The target was the toxin YhaV: MSAGKPEFLIIHGWTVFAHPLFLAQIEALARQVETLKQKNPSGYVKKNASKRLAAITKLAFDVIPQDPARSEYRQGGTLGDDHKHWFRAKFFQQYRLFFRYHAPSKVIVYAWVNDEDTKRAYESSDDAYRMFRKMLESGHPPDDWDQLLAEAKKESQRMQDSLARAPAMQR

The starting design was a 79-residue helical minibinder: SIRENLKELKKIVDEGDAKKGMKLAEKIIKEIKKSKELTVRNKIVMAYHLHRVINLLERGADKKIVERSLEIIDKILAM

Here is the predicted structure of the unmutated complex.
Amino acid sequence: MSAGKPEFLIIHGWTVFAHPLFLAQIEALARQVETLKQKNPSGYVKKNASKRLAAITKLAFDVIPQDPARSEYRQGGTLGDDHKHWFRAKFFQQYRLFFRYHAPSKVIVYAWVNDEDTKRAYESSDDAYRMFRKMLESGHPPDDWDQLLAEAKKESQRMQDSLARAPAMQR
Amino acid sequence: SIRENLKELKKIVDEGDAKKGMKLAEKIIKEIKKSKELTVRNKIVMAYHLHRVINLLERGADKKIVERSLEIIDKILAM
Repeated sequence: MSAGKPEFLIIHGWTVFAHPLFLAQIEALARQVETLKQKNPSGYVKKNASKRLAAITKLAFDVIPQDPARSEYRQGGTLGDDHKHWFRAKFFQQYRLFFRYHAPSKVIVYAWVNDEDTKRAYESSDDAYRMFRKMLESGHPPDDWDQLLAEAKKESQRMQDSLARAPAMQR
Repeated sequence: SIRENLKELKKIVDEGDAKKGMKLAEKIIKEIKKSKELTVRNKIVMAYHLHRVINLLERGADKKIVERSLEIIDKILAM
């Protein structure tokens, strides 16, 4: 038991998972921030990548689990009428963190955030929704809840290892 | 093969044929889904980067930005 890692991450009563897509994005962003920190240890926190990582981790591992059912997370039919079960949290006006939750089981799964390069190519936020809809249609990530959760559970230990290296989330 | 089609996609992106590039990227996504050799994580990350390629080509983005996604896919396949 001295390994010290819980079987599941529970935040504000919700069991939290990161889909492999979301976790891969967070890992890449964290590597970018580590590079910035090594180049400029006193100034890296002001960089765009550092601010994005802080915002994403605050949303995913504090704010959203306080109440994932908030009306501001509803995207309605923007992903299509058959995808109303997807929610998203907006940050820095142009970024969207896409997730699902299941209230009976008190589970949240984080799936995707649009990135800086595609954001810069956009002249509107509609491209993030259109891109995510295309990704769902291709099955990456799956739209089906059971498949989405099964894929996210396989990454549960990897997610917790990443969070252990980011103690700011424990505040 | 996925490798052969990715090599062709890089050439098409260099040539600036966005429509042909988008079409080939869609084909590769379907091949990734069917692969028995790729892990679930690698399928997801590679497919995501191909969706980025499609979106960026459609928007006329700088080919250097498109090439970043192709480089990531190459690194995954080299492992």

The site on YhaV had a hydrophobic centre formed by Leu21, Trp112, Met131 and Met135. Around it lay a loop carrying His140, an acidic loop carrying Asp115 and Asp117, a charged helix face with Asp127, Arg130 and Lys134, and the acidic pair Glu27 and Glu155. The binder met this surface mainly through helix 3. All structures and binding effects described here, however plausible, were computed rather than measured.

## Candidate 1

The first changes were I29S and Y48F, and predicted binding worsened greatly. On binder helix 3, Tyr48 had rested against the hydrophobic centre and hydrogen-bonded to target Asp115. Phenylalanine kept the packing but lacked the hydroxyl for that bond. Binder Ile29, on helix 2, had only grazed the target, so serine there may instead have loosened the binder's own fold.

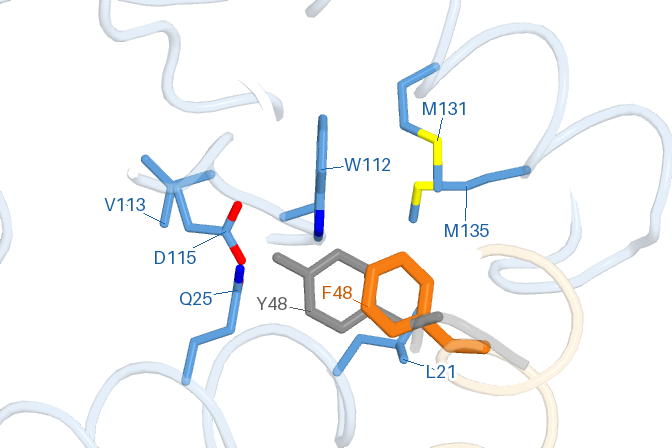
Y48F is shown near target Leu21, Trp112 and Asp115, with the old side chain gray, the new one orange and target residues blue. The close-ups each come from a single predicted structure, whose polar contacts are dashed; the text counts only contacts that most of the models share.

## Candidate 2

With K43I and E58G introduced, predicted affinity fell sharply. Binder Lys43 had barely reached target His140, whereas binder Glu58 had formed a salt bridge with target Arg130. The new complex could not be modelled reliably, but glycine cannot make that bridge and may also have destabilized helix 3.

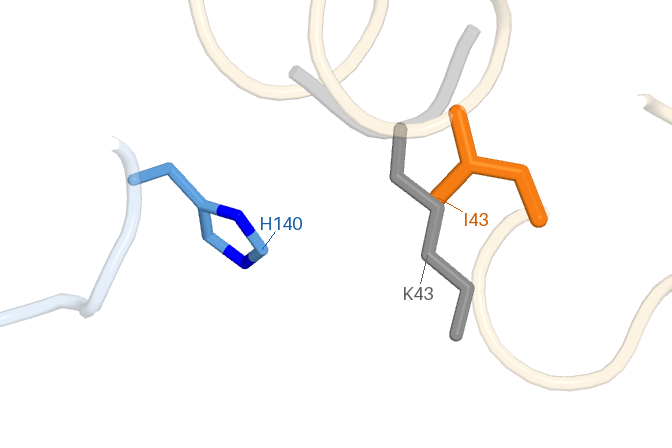
K43I is shown beside target His140.

## Candidate 3

E58N and R59I were predicted to disfavor complex formation. Binder Glu58 and Arg59 had paired with target Arg130 and Asp127, and both salt bridges disappeared. The new Ile59 lay against target Ala121 and Tyr122, while binder Tyr48 switched its hydrogen bond from target Asp115 to Trp112. The added packing apparently did not repay the loss of two complementary charges.

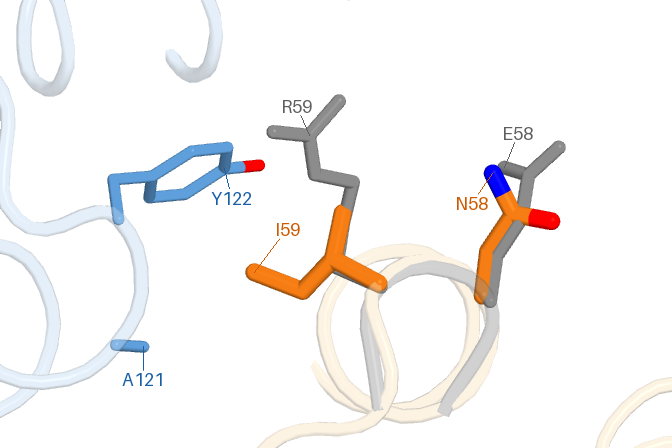
R59I and E58N are shown with target Ala121 and Tyr122, the old binder overlaid on the new pose.

## Candidate 4

Following K33H, L56H and E58Q, the modelled complex was much less stable. On binder helix 2, His33 gained a hydrogen bond to target His140. However, binder His56 lost the leucine's contact with target Thr118, and the neutral Gln58 no longer held target Arg130. These losses probably outweighed the new bond.

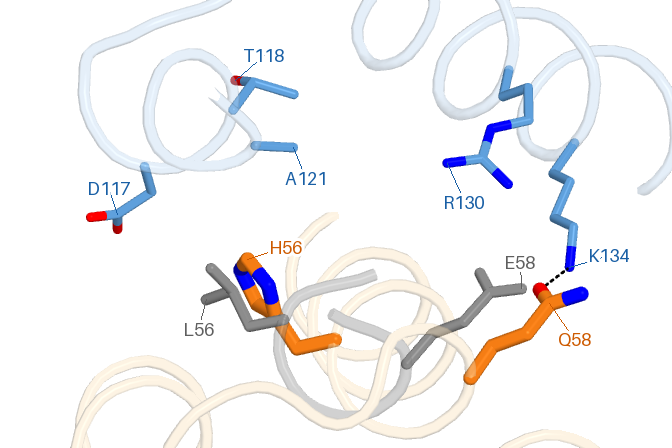
L56H and E58Q are shown with target Asp117, Thr118 and Arg130.

## Candidate 5

N55F and L70K were expected to improve binding, and both were carried forward in the new running best. Binder Asn55 had touched target Met131, while the larger phenylalanine lay against target Thr118, Asp127 and Arg130. An aromatic ring can cover the carbon portions of polar side chains, which may explain the gain. Binder Lys70 made no lasting target contact, though an indirect contribution could not be excluded.

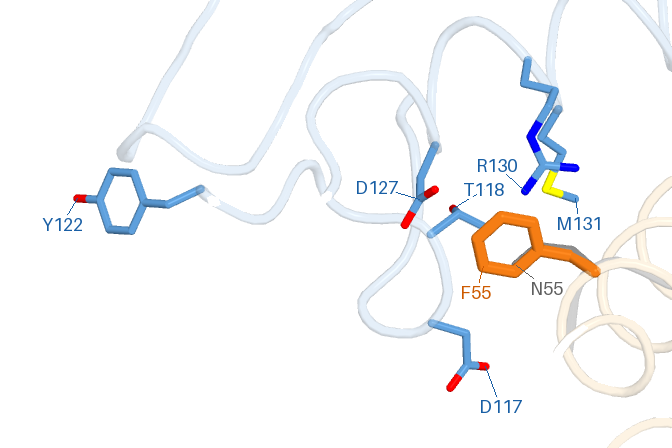
N55F is shown among target Thr118, Asp127, Arg130 and Met131.

## Candidate 6

Given Y48F, F55N and L56Y, the candidate was expected to fall far short of the running best. No dependable bound structure emerged, leaving only the old contacts as a guide. The binder gave up the hydroxyl that bonded to target Asp115 and the ring at position 55, and put a bulkier residue where Leu56 had met target Asp117. Any of these could have contributed.

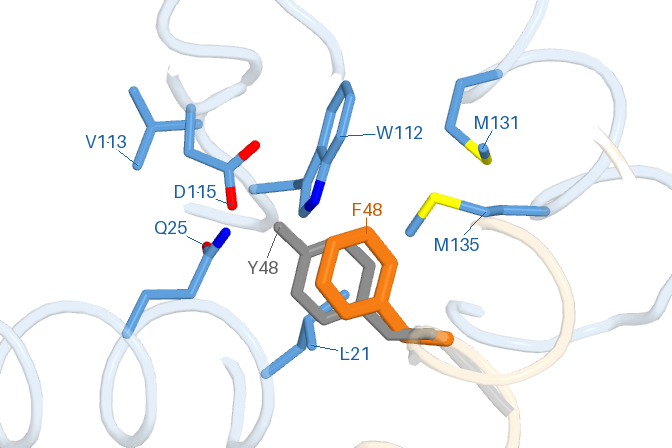
Y48F is shown with target Trp112, Asp115, Met131 and Met135.

## Candidate 7

Next came Y48F and H51Q, and computed binding worsened greatly. Binder Phe48 preserved the hydrophobic contacts without the bond to target Asp115. One helical turn away, binder His51 had leaned on target Lys134 and Met135 and hydrogen-bonded to Ser138, but glutamine only brushed that surface. All three candidates containing Y48F had now fared badly, suggesting that the hydroxyl mattered, although it was never removed alone.

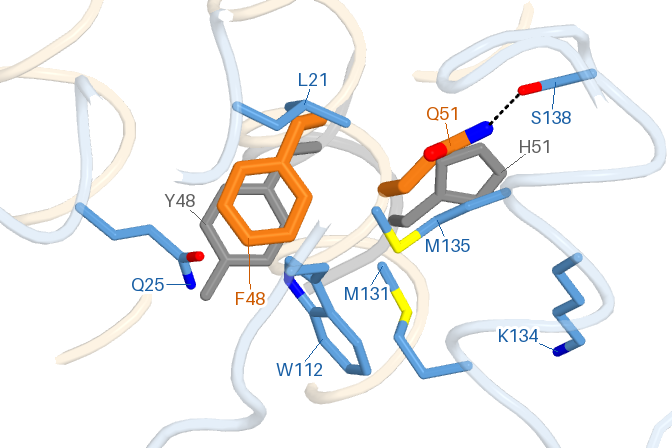
Y48F and H51Q are shown with target Trp112, Lys134, Met135 and Ser138.

## Candidate 8

With I44E, F55N and R59K introduced, predicted affinity rose greatly. This candidate, which retained L70K, became the running best. On binder helix 3, Ile44 had offered only nonpolar contact to target His19, Pro20 and Leu21. Glutamate stayed against His19 and Leu21 and added a hydrogen bond to target His140, despite the like charge of target Glu151 nearby.

The binder's restored Asn55 now hydrogen-bonded to target Arg130, its Lys59 kept the bridge to target Asp127, and its Glu58 gained a bridge to target Lys134. This richer polar network plausibly explained the gain, but no single change could be credited.

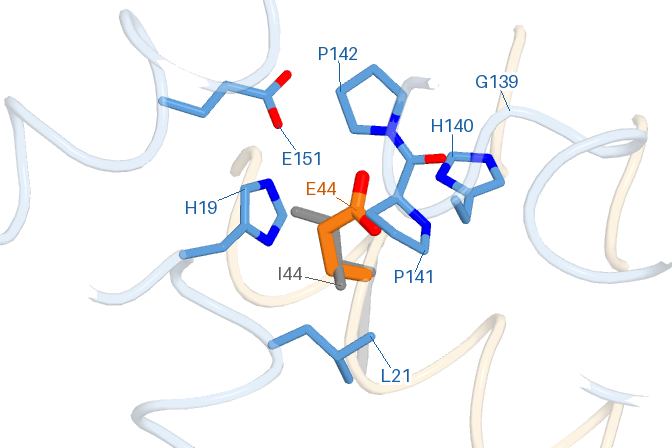
I44E is shown among target His19, Leu21, His140 and Glu151.

## Candidate 9

V40L, R41W and H51R likely disfavored complex formation, according to the prediction. Early in binder helix 3, Arg41 had formed salt bridges with target Glu27 and Glu155. Tryptophan spread across the same patch but could not complement its charge. Binder Arg51 lacked the histidine's bond to target Ser138, and the bridge from binder Lys59 also went. Extra packing, including binder Leu40 against target Pro20, seemed a poor exchange.

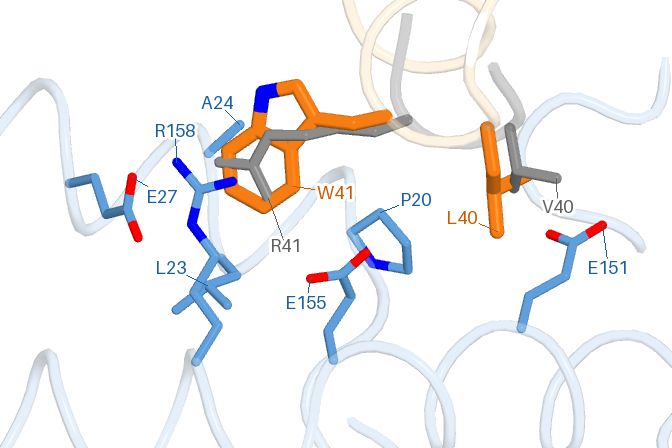
R41W and V40L are shown with target Pro20, Glu27, Glu151 and Glu155.

## Candidate 10

Following I29V, R41W and Y48I, the complex was predicted to be far less stable. The binder could not be placed with confidence, so its new contacts were unknown. Its Ile29 had been marginal to the interface. Likelier causes were the loss of its Arg41 salt bridges and the replacement of its Tyr48 by a shorter, branched residue with neither ring nor hydroxyl.

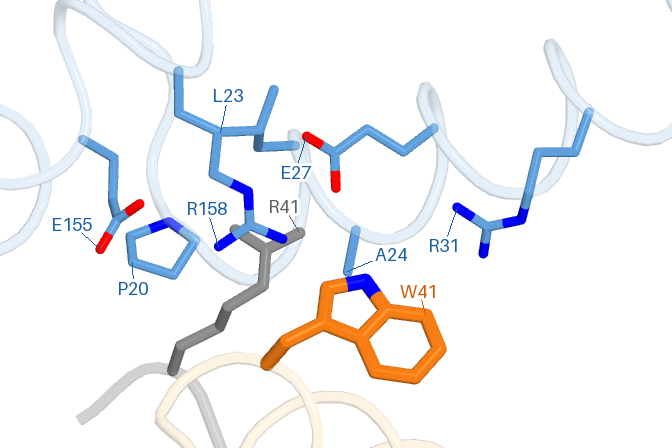
R41W is shown near target Glu27, Glu155 and Arg158.

## Candidate 11

E44M and R52Q were expected to leave binding about as it was, and neither was kept. Binder Met44 lost the hydrogen bond to target His140 but extended its packing to Pro141 and removed the like charge near Glu151. Binder Gln52 still touched target Met131, without the arginine's bridges to Asp115 and Asp117. Either those polar contacts were worth little, or a gain at one position offset a loss at the other.

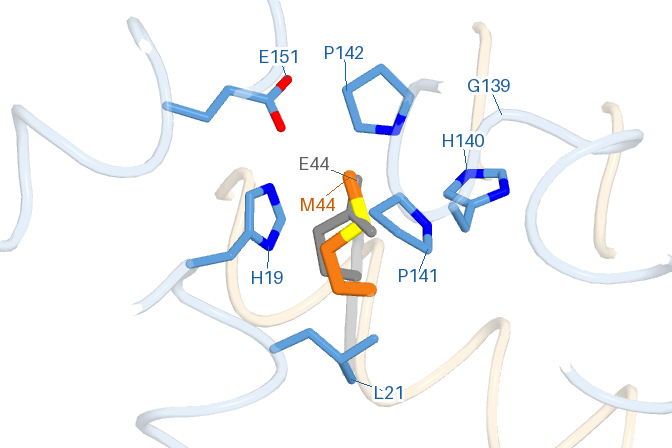
E44M is shown among target His19, Leu21, His140 and Pro141.

## Candidate 12

Given R41V and R68K, the candidate was expected to bind less well than the running best. Binder Val41 reached only target Pro20, leaving Glu27 and Glu155 without their partner. On binder helix 4, Lys68 kept a positive charge but lost the arginine's bridge to target Asp117, perhaps because lysine has a shorter reach. Both changes thus withdrew contacts from acidic parts of the site.

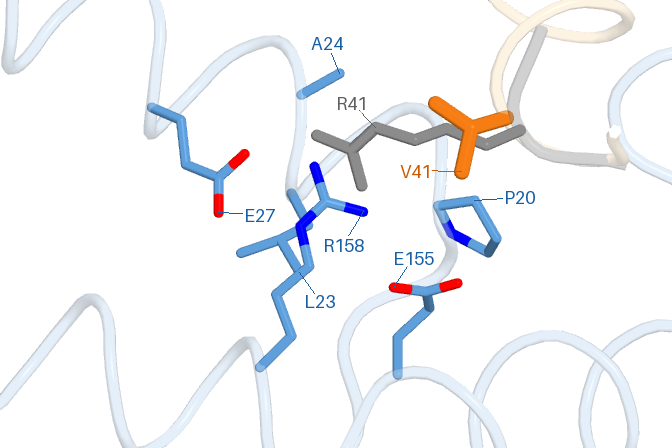
R41V is shown with target Pro20, Glu27 and Glu155.

## Candidate 13

For R41G and E44D, the predicted consequence was weaker binding. Binder Asp44 kept the glutamate's packing and hydrogen-bonded to both target His19 and His140. Binder Gly41 lost the bridges to target Glu27 and Glu155, which seemed the likelier cost. Farther along the helix, binder Tyr48 and Arg52 lost contact with target Met131, and binder Lys59 with target Asp127.

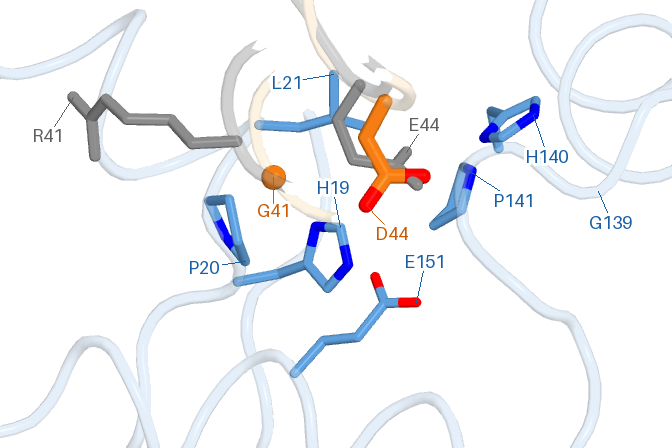
E44D and R41G are shown with target His19, Pro20 and His140.

## Candidate 14

With E44Q and H51W introduced, predicted affinity held roughly steady, and the running best stayed. Binder Gln44 preserved the hydrogen bond to target His140, suggesting that a negative charge was not essential there. Binder Trp51, like histidine, lay against target Lys134 and Met135 and bonded to Ser138, a bond that neither glutamine nor arginine had kept.

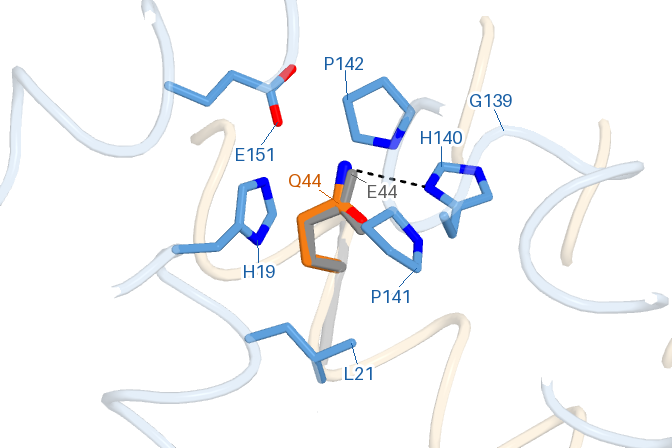
E44Q is shown near target His19, His140 and Glu151.

## Candidate 15

I29N, K33A and R52W were predicted to disfavor complex formation strongly. On binder helix 2, Ala33 scarcely reached target His140, and Asn29 made no lasting contact. Binder Trp52 traded the bridges to target Asp115 and Asp117 for packing around Thr118 and Tyr122. Since candidate 11 had lost those bridges without a net penalty, the bulk of tryptophan or the helix 2 changes may have mattered more.

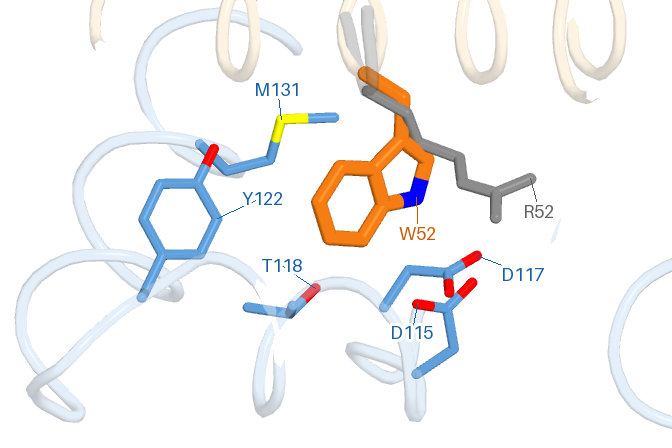
R52W is shown among target Asp115, Asp117, Thr118 and Tyr122.

## The overall best and its lessons

Candidate 8 ranked best, with predicted binding far better than the start, from which it differed by I44E, R59K and L70K: SIRENLKELKKIVDEGDAKKGMKLAEKIIKEIKKSKELTVRNKEVMAYHLHRVINLLEKGADKKIVERSKEIIDKILAM

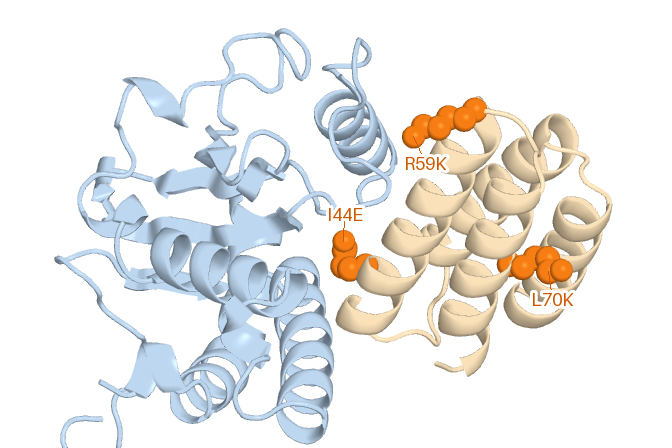
The whole final complex is shown with the target pale blue, the binder pale orange and side chains that differ from the start as orange spheres.

Because changes always came in groups, preferences at single positions remained inferences. The predictions favored an interface carried by binder helix 3, combining packing with hydrogen bonds. Binder Tyr48 covered the hydrophobic centre while bonding to target Asp115, and position 51 suited a ring able to bond to target Ser138, either histidine or tryptophan. Binder position 44 suited a long side chain reaching target His140, with glutamate, glutamine and methionine appearing in comparably ranked candidates.

Around that centre, the predictions favored complementary charges: binder Arg41 for target Glu27 and Glu155, binder Glu58 for target Arg130 and Lys134, a positive residue at binder position 59 for target Asp127, and binder Arg68 and, less clearly, Arg52 for the acidic loop. They disfavored candidates that removed the Tyr48 hydroxyl, put glycine in helix 3, made binder Ile29 polar, or traded salt bridges for hydrophobic bulk.